# Side-chain replacements in an antibody Fv against a bacterial cupin

The target was a bacterial cupin type-2 domain-containing protein.

Target sequence: MDVTNYFPGDEMNLIDLGDGIKRKVTAYSDNLMCVEVHFEEGAVGALHSHPHEQITYILSGRFEFNIGGTKKILSAGDSTYKQPNIEHGAVCLEPGVLLDIFTPSRADFL

Starting Fv, with each chain numbered sequentially: VH: QVQLKQSGAELVRPGASVKLSCKASGYTFTYYPMNWLKKRPGQGLEWIARINPRNGKVYYNENFKDKATLTAEKSSSNVYMQLSSLTSEDSAVYFCARTWHDYESPYAGVFDVWGTGTTVTVSS VL: DIVMTQSQKFMSTSGGDRVSITCKTSQNSSDNLAWFQQKPGQSPKLLIYSGGYRFTGVSDRFTGSGSGTEFIFTISYAQSEDLADYFCHQREGNLSTFGAGTKLELK

Co-folded model of the target and the binder:
């Protein structure tokens, strides 16, 4: 059996990406992945794209999102949807945490 | 097209200061950190510092914190590096380069677009 | 500090051959090792990142492999346009460190 159902948060590593950004894979399977991304105030998540479909839920803080060239300011409780290959990024306006959900899984994170 | 245009060559005296510029175009300036790097003949590249162009925060290589000062001007999409108290060891080609990273990814970022380089020559 | 060692300062090719360039690191670099190309009089260009992923538009003749503290950059079929300096790079948190480079020359 290759399936893991439980991912205790203290067993998952918070990785320092630099530039005021840290990341933690919280749970995953081949087809679904959940990731926390922690931002310091002012930190910039550079514009990028990937083939994975993505939902972001804002756990805390306030962020400017740029998705497909359209900017919006979002806060805790708000969400975004990113279709495959759309360019997106975020700027942290108030310190916080994003919860990113990908399908399929981001194998490059593991 | 994404471009980083650097200021022209500098010939300066020991003990002086110089301010180099890097003009960004073709992309959303505030969404990519900007770096300065040093290349001397026969030696590898050295990373000097990186600036967040939105808020001006700078991360310095400890070896350069007393040598270099980075600033950014959002309205003109310019990043500057001032080098102070110049010596012959500061004679080099200096590059600006932007950081690209997928912040949702394990890698910490790479230099995807580079400026053309600015030669600084410190004469005796 | 992280030390990045490229043991071969120069390499020669007659064209059409396979060329491999090694980078050894003083610390584990598996997820943050990149390779750059710099041709004479030009700025560096990113080729490989995260130990083995090709950057956009980079020929599939270029590959990166290795893990831990030893990494290899390979050109599967060297061409005259590949004559350049090649550098490994690692980023640890906010600090970037480069190898001294390997120059690929025509034999």
């Amino acid at each position: 059996m290759d399936v893991t159902n439980y991912f205790p948060g203290d067993e998952m590593n918070l990785i320092d990406l630099g530039d005021g950004i840290k990341r933690k894979v919280t749970a995953y399977s081949d087809n679904l992945m959940c990731v926390e991304v922690h931002f310091e105030e002012g930190a910039v998540g550079a514009l990028h794209s990937h083939p994975h479909e993505q939902i972001t839920y804002i756990l805390s803080g306030r962020f400017e999102f740029n998705i497909g060239g359209t900017k919006k300011i979002l806060s805790a409780g708000d969400s975004t949807y990113k279709q495959p290959n759309i360019e997106h990024g975020a700027v942290c306006l108030e310190p916080g945490v994003l919860l990113d959900i990908f399908t399929p899984s981001r194998a490059d994170f593991l | 097209q994404v471009q980083l245009k650097q200021s022209g060559a500098e010939l300066v005296r020991p003990g002086a200061s110089v301010k180099l510029s890097c003009k960004a175009s073709g992309y959303t300036f505030t969404y990519y950190p900007m770096n300065w790097l040093k290349k001397r003949p026969g030696q590898g590249l050295e990373w000097i510092a990186r600036i967040n162009p939105r808020n001006g925060k700078v991360y310095y290589n400890e070896n350069f914190k007393d040598k270099a000062t980075l600033t950014a001007e959002k309205s003109s999409s310019n990043v500057y590096m001032q080098l102070s108290s110049l010596t012959s060891e500061d004679s080099a080609v200096y590059f600006c380069a932007r950081t690209w990273h997928d912040y949702e990814s394990p890698y910490a970022g790479v230099f995807d677009v580079w400026g053309t380089g600015t030669t600084v020559t410190v004469s005796s | 500090d992280i030390v990045m060692t490229q043991s071969q300062k120069f390499m020669s090719t007659s064209g059409g051959d396979r060329v491999s360039i090694t980078c050894k690191t003083s610390q584990n670099s598996s997820d943050n090792l990149a390779w750059f190309q710099q041709k004479p009089g030009q700025s560096p260009k990113l080729l490989i990142y995260s130990g083995g992923y090709r950057f956009t538009g980079v020929s599939d003749r270029f590959t990166g492999s290795g893990s831990g503290t030893e990494f290899i950059f390979t050109i599967s079929y060297a061409q005259s346009e590949d004559l350049a300096d090649y550098f490994c790079h690692q980023r640890e948190g906010n600090l970037s460190t480069f190898g001294a480079g390997t120059k690929l020359e025509l034999k």

All structures and changes in binding described here were predicted, and none was measured.

## Heavy-chain H101→F and P106→K, light-chain N94→D

The starting Fv served as the first template. Heavy-chain H101 grazed target D19, V44 and A46, heavy-chain P106 rested on target D108 and F109, and light-chain N94 hydrogen-bonded to the target D19 backbone. With H101→F, P106→K and N94→D, predicted binding stayed about the same.

Heavy-chain F101 covered target L17, G18, D19 and I21, but heavy-chain K106 lost target F109, and light-chain D94 brought a like charge near D19. These effects may have cancelled, and the template was unchanged.

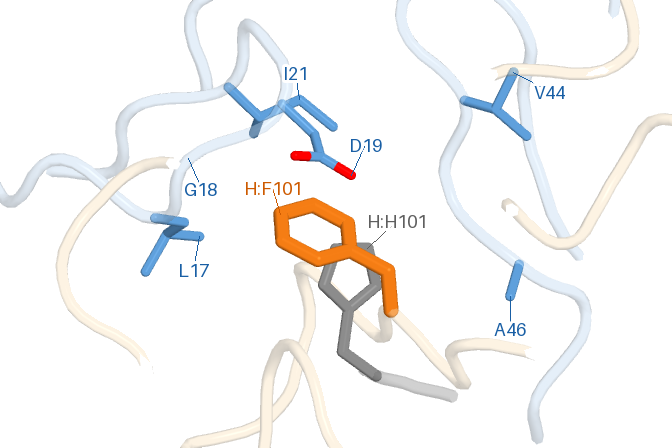
Heavy-chain H101→F is shown near target L17, D19 and I21, with the old side chain gray, the new orange and target residues blue. Dashes in these pictures mark polar contacts in a single prediction; the discussion ignores those that don't recur across predictions.

## Heavy-chain S105→I

Heavy-chain S105 lay against target F109. The computed verdict on S105→I was neutral. Isoleucine leaned on target H48 instead, apparently trading one contact for another, and was not kept.

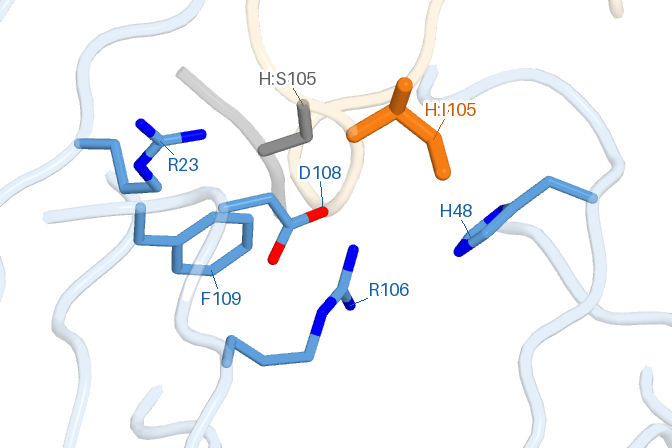
Heavy-chain S105→I is shown with target H48, R106 and F109.

## Heavy-chain R54→Y and H101→F, light-chain N94→D

Heavy-chain R54 formed a salt bridge with target E64 and touched V91. In predicted binding, R54→Y combined with heavy-chain H101→F and light-chain N94→D was an improvement, and this candidate became the template.

Heavy-chain Y54 lay across target G42, V44 and V91, while heavy-chain F101 met target L17 and I21 and made a backbone hydrogen bond with A46. Light-chain D94 retained the bond to the target D19 backbone. Aromatic rings plausibly suited these largely nonpolar patches, although no replacement was tested alone.

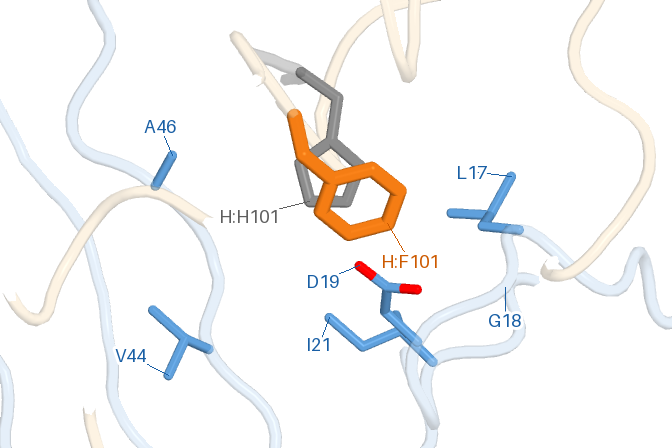
Heavy-chain H101→F is shown with target L17, I21 and A46.

## Heavy-chain K57→Y and D102→E, light-chain R91→Y

Heavy-chain K57 and light-chain R91 formed salt bridges with target E40 and D19, respectively, and heavy-chain D102 hydrogen-bonded to target H48. In silico, affinity with K57→Y, D102→E and R91→Y declined sharply relative to the template.

Both bridges disappeared, and heavy-chain E102 touched target H48 without the hydrogen bond. Losing charge complementarity probably mattered, but the three effects could not be separated.

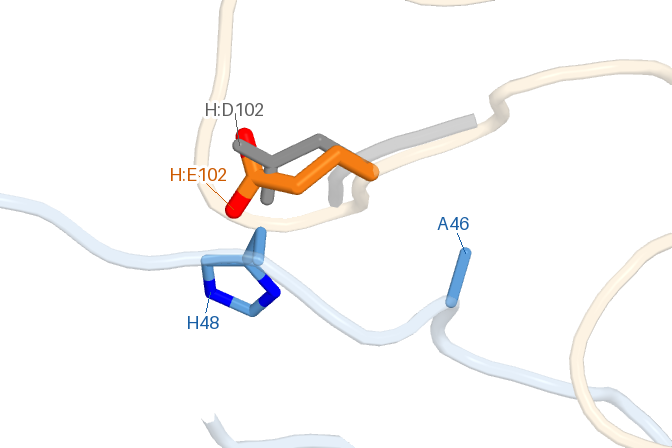
Heavy-chain D102→E is shown with target A46 and H48.

## Heavy-chain S105→I

In the current template, heavy-chain S105 hydrogen-bonded through its backbone to target R23. The candidate carrying S105→I roughly matched the template in modelled binding. Isoleucine only brushed target R23, H48, R106 and F109, suggesting that it found no pocket to fill, and serine stayed.

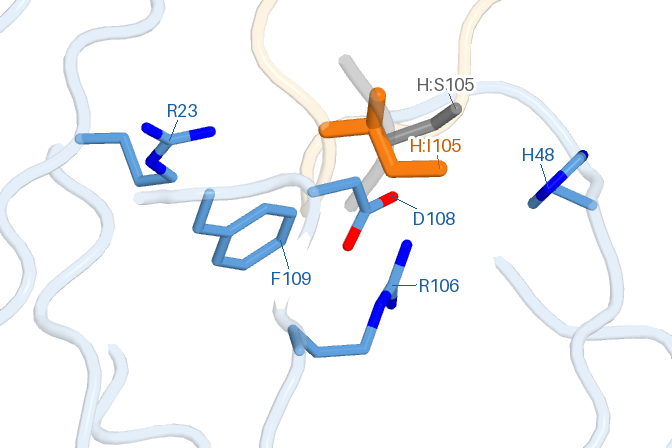
Heavy-chain S105→I is shown with target R23, H48 and F109.

## Heavy-chain A108→T

Heavy-chain A108 had no persistent contact with the target. With A108→T, predicted binding hardly moved. Threonine just reached target L17, probably too lightly to matter, and was not adopted.

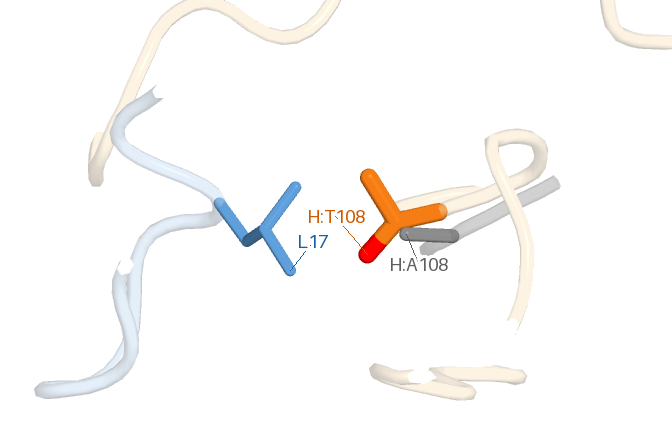
Heavy-chain A108→T is shown with target L17.

## Heavy-chain P106→D

Heavy-chain P106 rested on target D108. The computed verdict on P106→D was a gain, and this candidate became the template.

Aspartate formed a salt bridge with target R23 and contacted F109, while heavy-chain D102 gained a bridge to target R106. A negative charge likely complemented these arginines, as the lysine tried earlier could not.

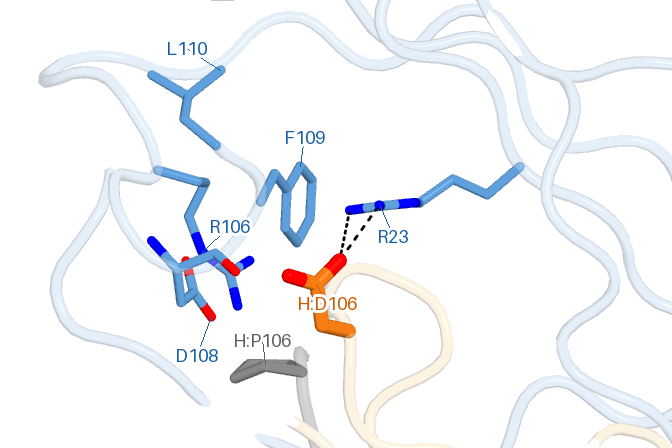
Heavy-chain P106→D is shown with target R23, R106, D108 and F109.

## Heavy-chain T30→K, N52→H and D102→G

Heavy-chain T30 grazed target V44, heavy-chain N52 hydrogen-bonded to the target G42 backbone, and heavy-chain D102 engaged target H48 and R106. In predicted binding, T30→K with N52→H and D102→G was a large step backward from the template.

Lysine paired with target E64 but approached the like-charged K71, and histidine bonded to target D19 instead of G42. Glycine gave up both polar interactions of the aspartate and may have loosened the loop, though any of the three could have contributed.

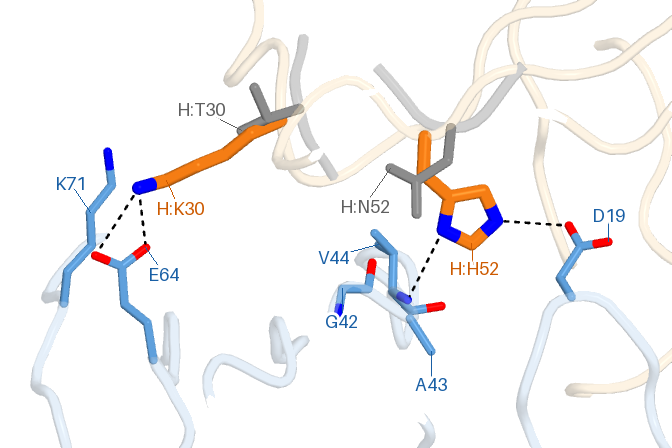
Heavy-chain N52→H and T30→K are shown with target D19, G42, E64 and K71.

## Heavy-chain N52→F, N55→H and Y103→S

Heavy-chain N52 bonded to target G42, heavy-chain N55 skimmed target E41 and G42, and heavy-chain Y103 nestled among target I21, V37, F39, G45 and H48. In silico, affinity with N52→F, N55→H and Y103→S fell far below that of the template.

The Fv shifted, placing phenylalanine on target D19 and V44, histidine on G42, and serine by H50 and R106. Removing the tyrosine from its largely hydrophobic pocket was a plausible cause, but was not tested separately.

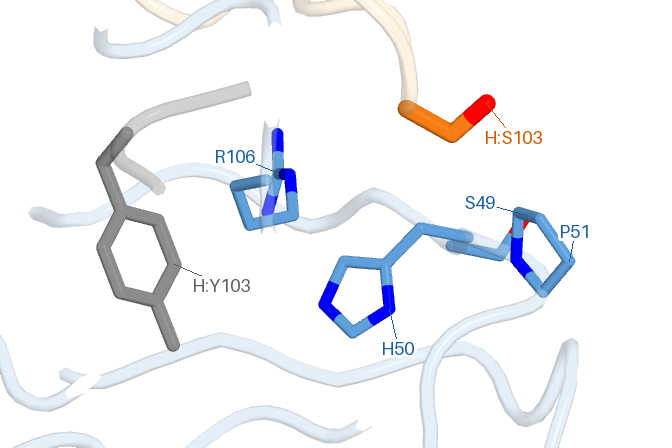
Heavy-chain Y103→S is shown near target H50 and R106, with the old binder laid onto the new pose.

## Heavy-chain Y32→T, R50→K and Y59→E

Heavy-chain Y32 contacted target L47, while heavy-chain R50 and Y59 lay against target D19, the arginine forming a salt bridge. The candidate carrying Y32→T, R50→K and Y59→E greatly underperformed the template in modelled binding.

Lysine preserved the bridge, but close packing was lost at all three positions, suggesting that charge pairing alone was insufficient.

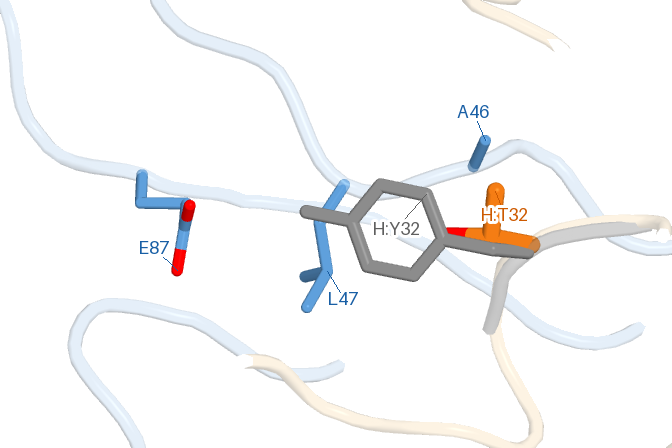
Heavy-chain Y32→T is shown with target A46, L47 and E87.

## Light-chain F55→H

Light-chain F55 made no lasting contact with the target. With F55→H, predicted binding went down.

Histidine made none either, so direct contacts did not explain the result. Elsewhere, heavy-chain Y32 lost target L47 and heavy-chain D102 lost its bridge to target R106, possibly through an indirect effect on the loops.

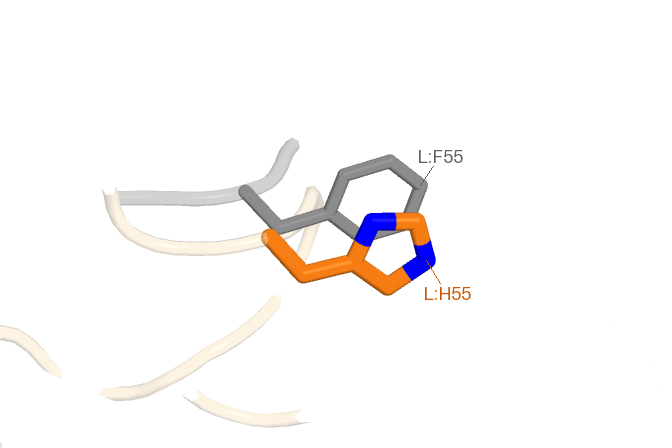
Light-chain F55→H is shown with no target residue close enough to draw.

## Light-chain R91→Q

Light-chain R91 formed a salt bridge with target D19. The computed verdict on R91→Q was a large loss.

Glutamine still hydrogen-bonded to target D19 but carried no charge. A positive charge therefore seemed important here, consistent with the earlier candidate bearing tyrosine.

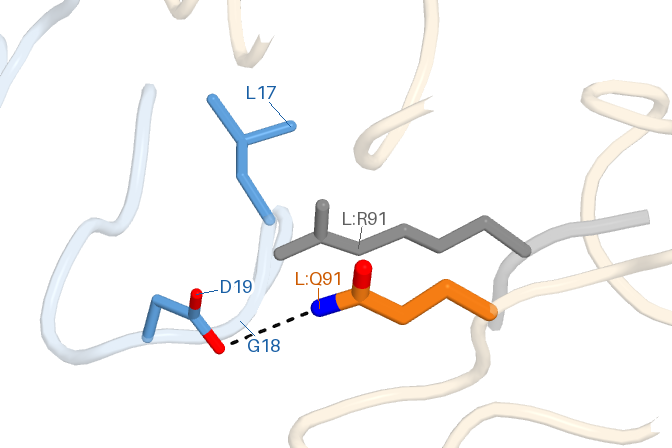
Light-chain R91→Q is shown with target L17, G18 and D19.

## Heavy-chain Y31→T

Heavy-chain Y31 lay against target L47, N66, G89, A90 and V91 and hydrogen-bonded to E64 and the L47 backbone. In predicted binding, Y31→T was a major step backward from the template.

Threonine only grazed target V44, A46 and V91. It was presumably too short to cover the same surface or carry its hydroxyl to E64.

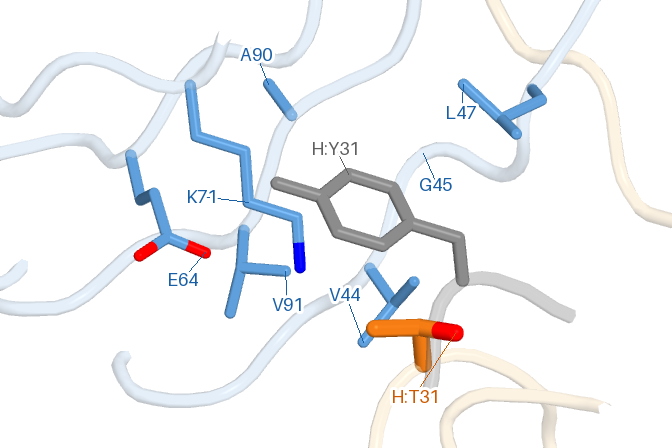
Heavy-chain Y31→T is shown with target L47, E64, A90 and V91.

## Heavy-chain P33→V

Heavy-chain P33 lightly touched target D19 and A46. In silico, affinity with P33→V declined steeply relative to the template.

Valine still brushed target D19, so its own contacts explained little. Proline may have held the loop in shape, since nearby heavy-chain Y31 lost its backbone bond to target L47.

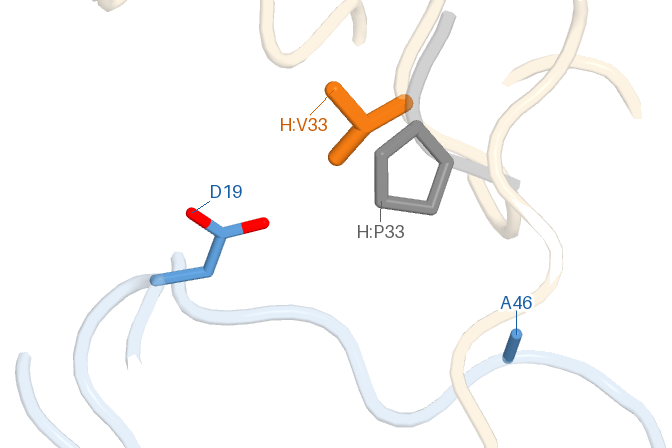
Heavy-chain P33→V is shown with target D19 and A46.

## Heavy-chain N52→Y

Heavy-chain N52 hydrogen-bonded to the target G42 backbone. The candidate carrying N52→Y fell far short of the template in modelled binding.

Tyrosine bonded to target D19 and packed against D19 and V44, but lacked the G42 bond. Histidine and phenylalanine had also forfeited it, suggesting that this site suited a compact polar side chain better than a ring.

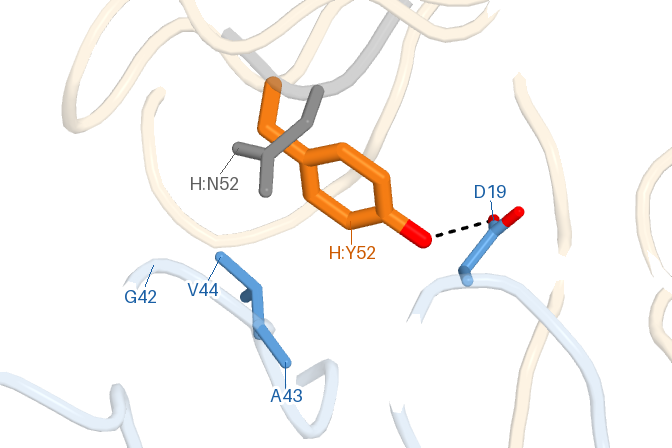
Heavy-chain N52→Y is shown with target D19, G42 and V44.

## The final design and what the predictions favored

The best design carried heavy-chain R54→Y, H101→F and P106→D with light-chain N94→D, and was predicted to bind far better than the starting Fv.

Final sequence: VH: QVQLKQSGAELVRPGASVKLSCKASGYTFTYYPMNWLKKRPGQGLEWIARINPYNGKVYYNENFKDKATLTAEKSSSNVYMQLSSLTSEDSAVYFCARTWFDYESDYAGVFDVWGTGTTVTVSS VL: DIVMTQSQKFMSTSGGDRVSITCKTSQNSSDNLAWFQQKPGQSPKLLIYSGGYRFTGVSDRFTGSGSGTEFIFTISYAQSEDLADYFCHQREGDLSTFGAGTKLELK

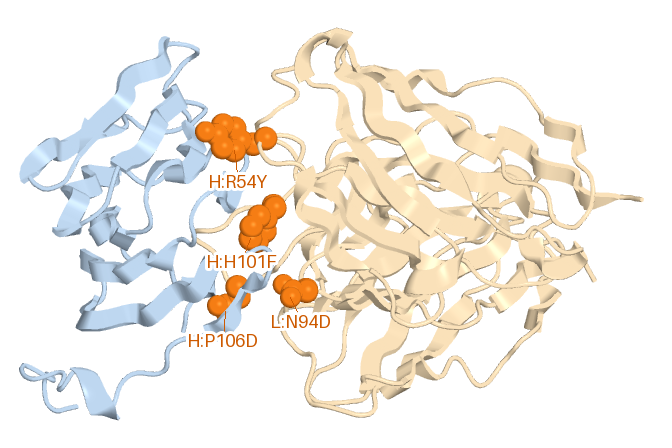
The final complex is shown with the target pale blue, the binder pale orange and side chains differing from the start as orange spheres.

The predictions favored aromatic side chains on the target's nonpolar surfaces, most clearly heavy-chain Y31, with support for heavy-chain Y103, Y54 and F101 coming only from combined replacements. They also favored complementary charges: light-chain R91 and heavy-chain R50 at target D19, heavy-chain K57 at target E40, and heavy-chain D106 and D102 at target R23 and R106. Of these charges, only light-chain R91 and heavy-chain D106 were examined singly. Heavy-chain E104 bonded to target H48, H50, Q54 and H88, but was never varied.

The predictions argued against neutralizing light-chain R91, shortening heavy-chain Y31 or putting a ring in place of heavy-chain N52, and showed no benefit from heavy-chain S105→I or A108→T. They also favored retaining heavy-chain P33 and light-chain F55, despite their having little or no direct contact with the target.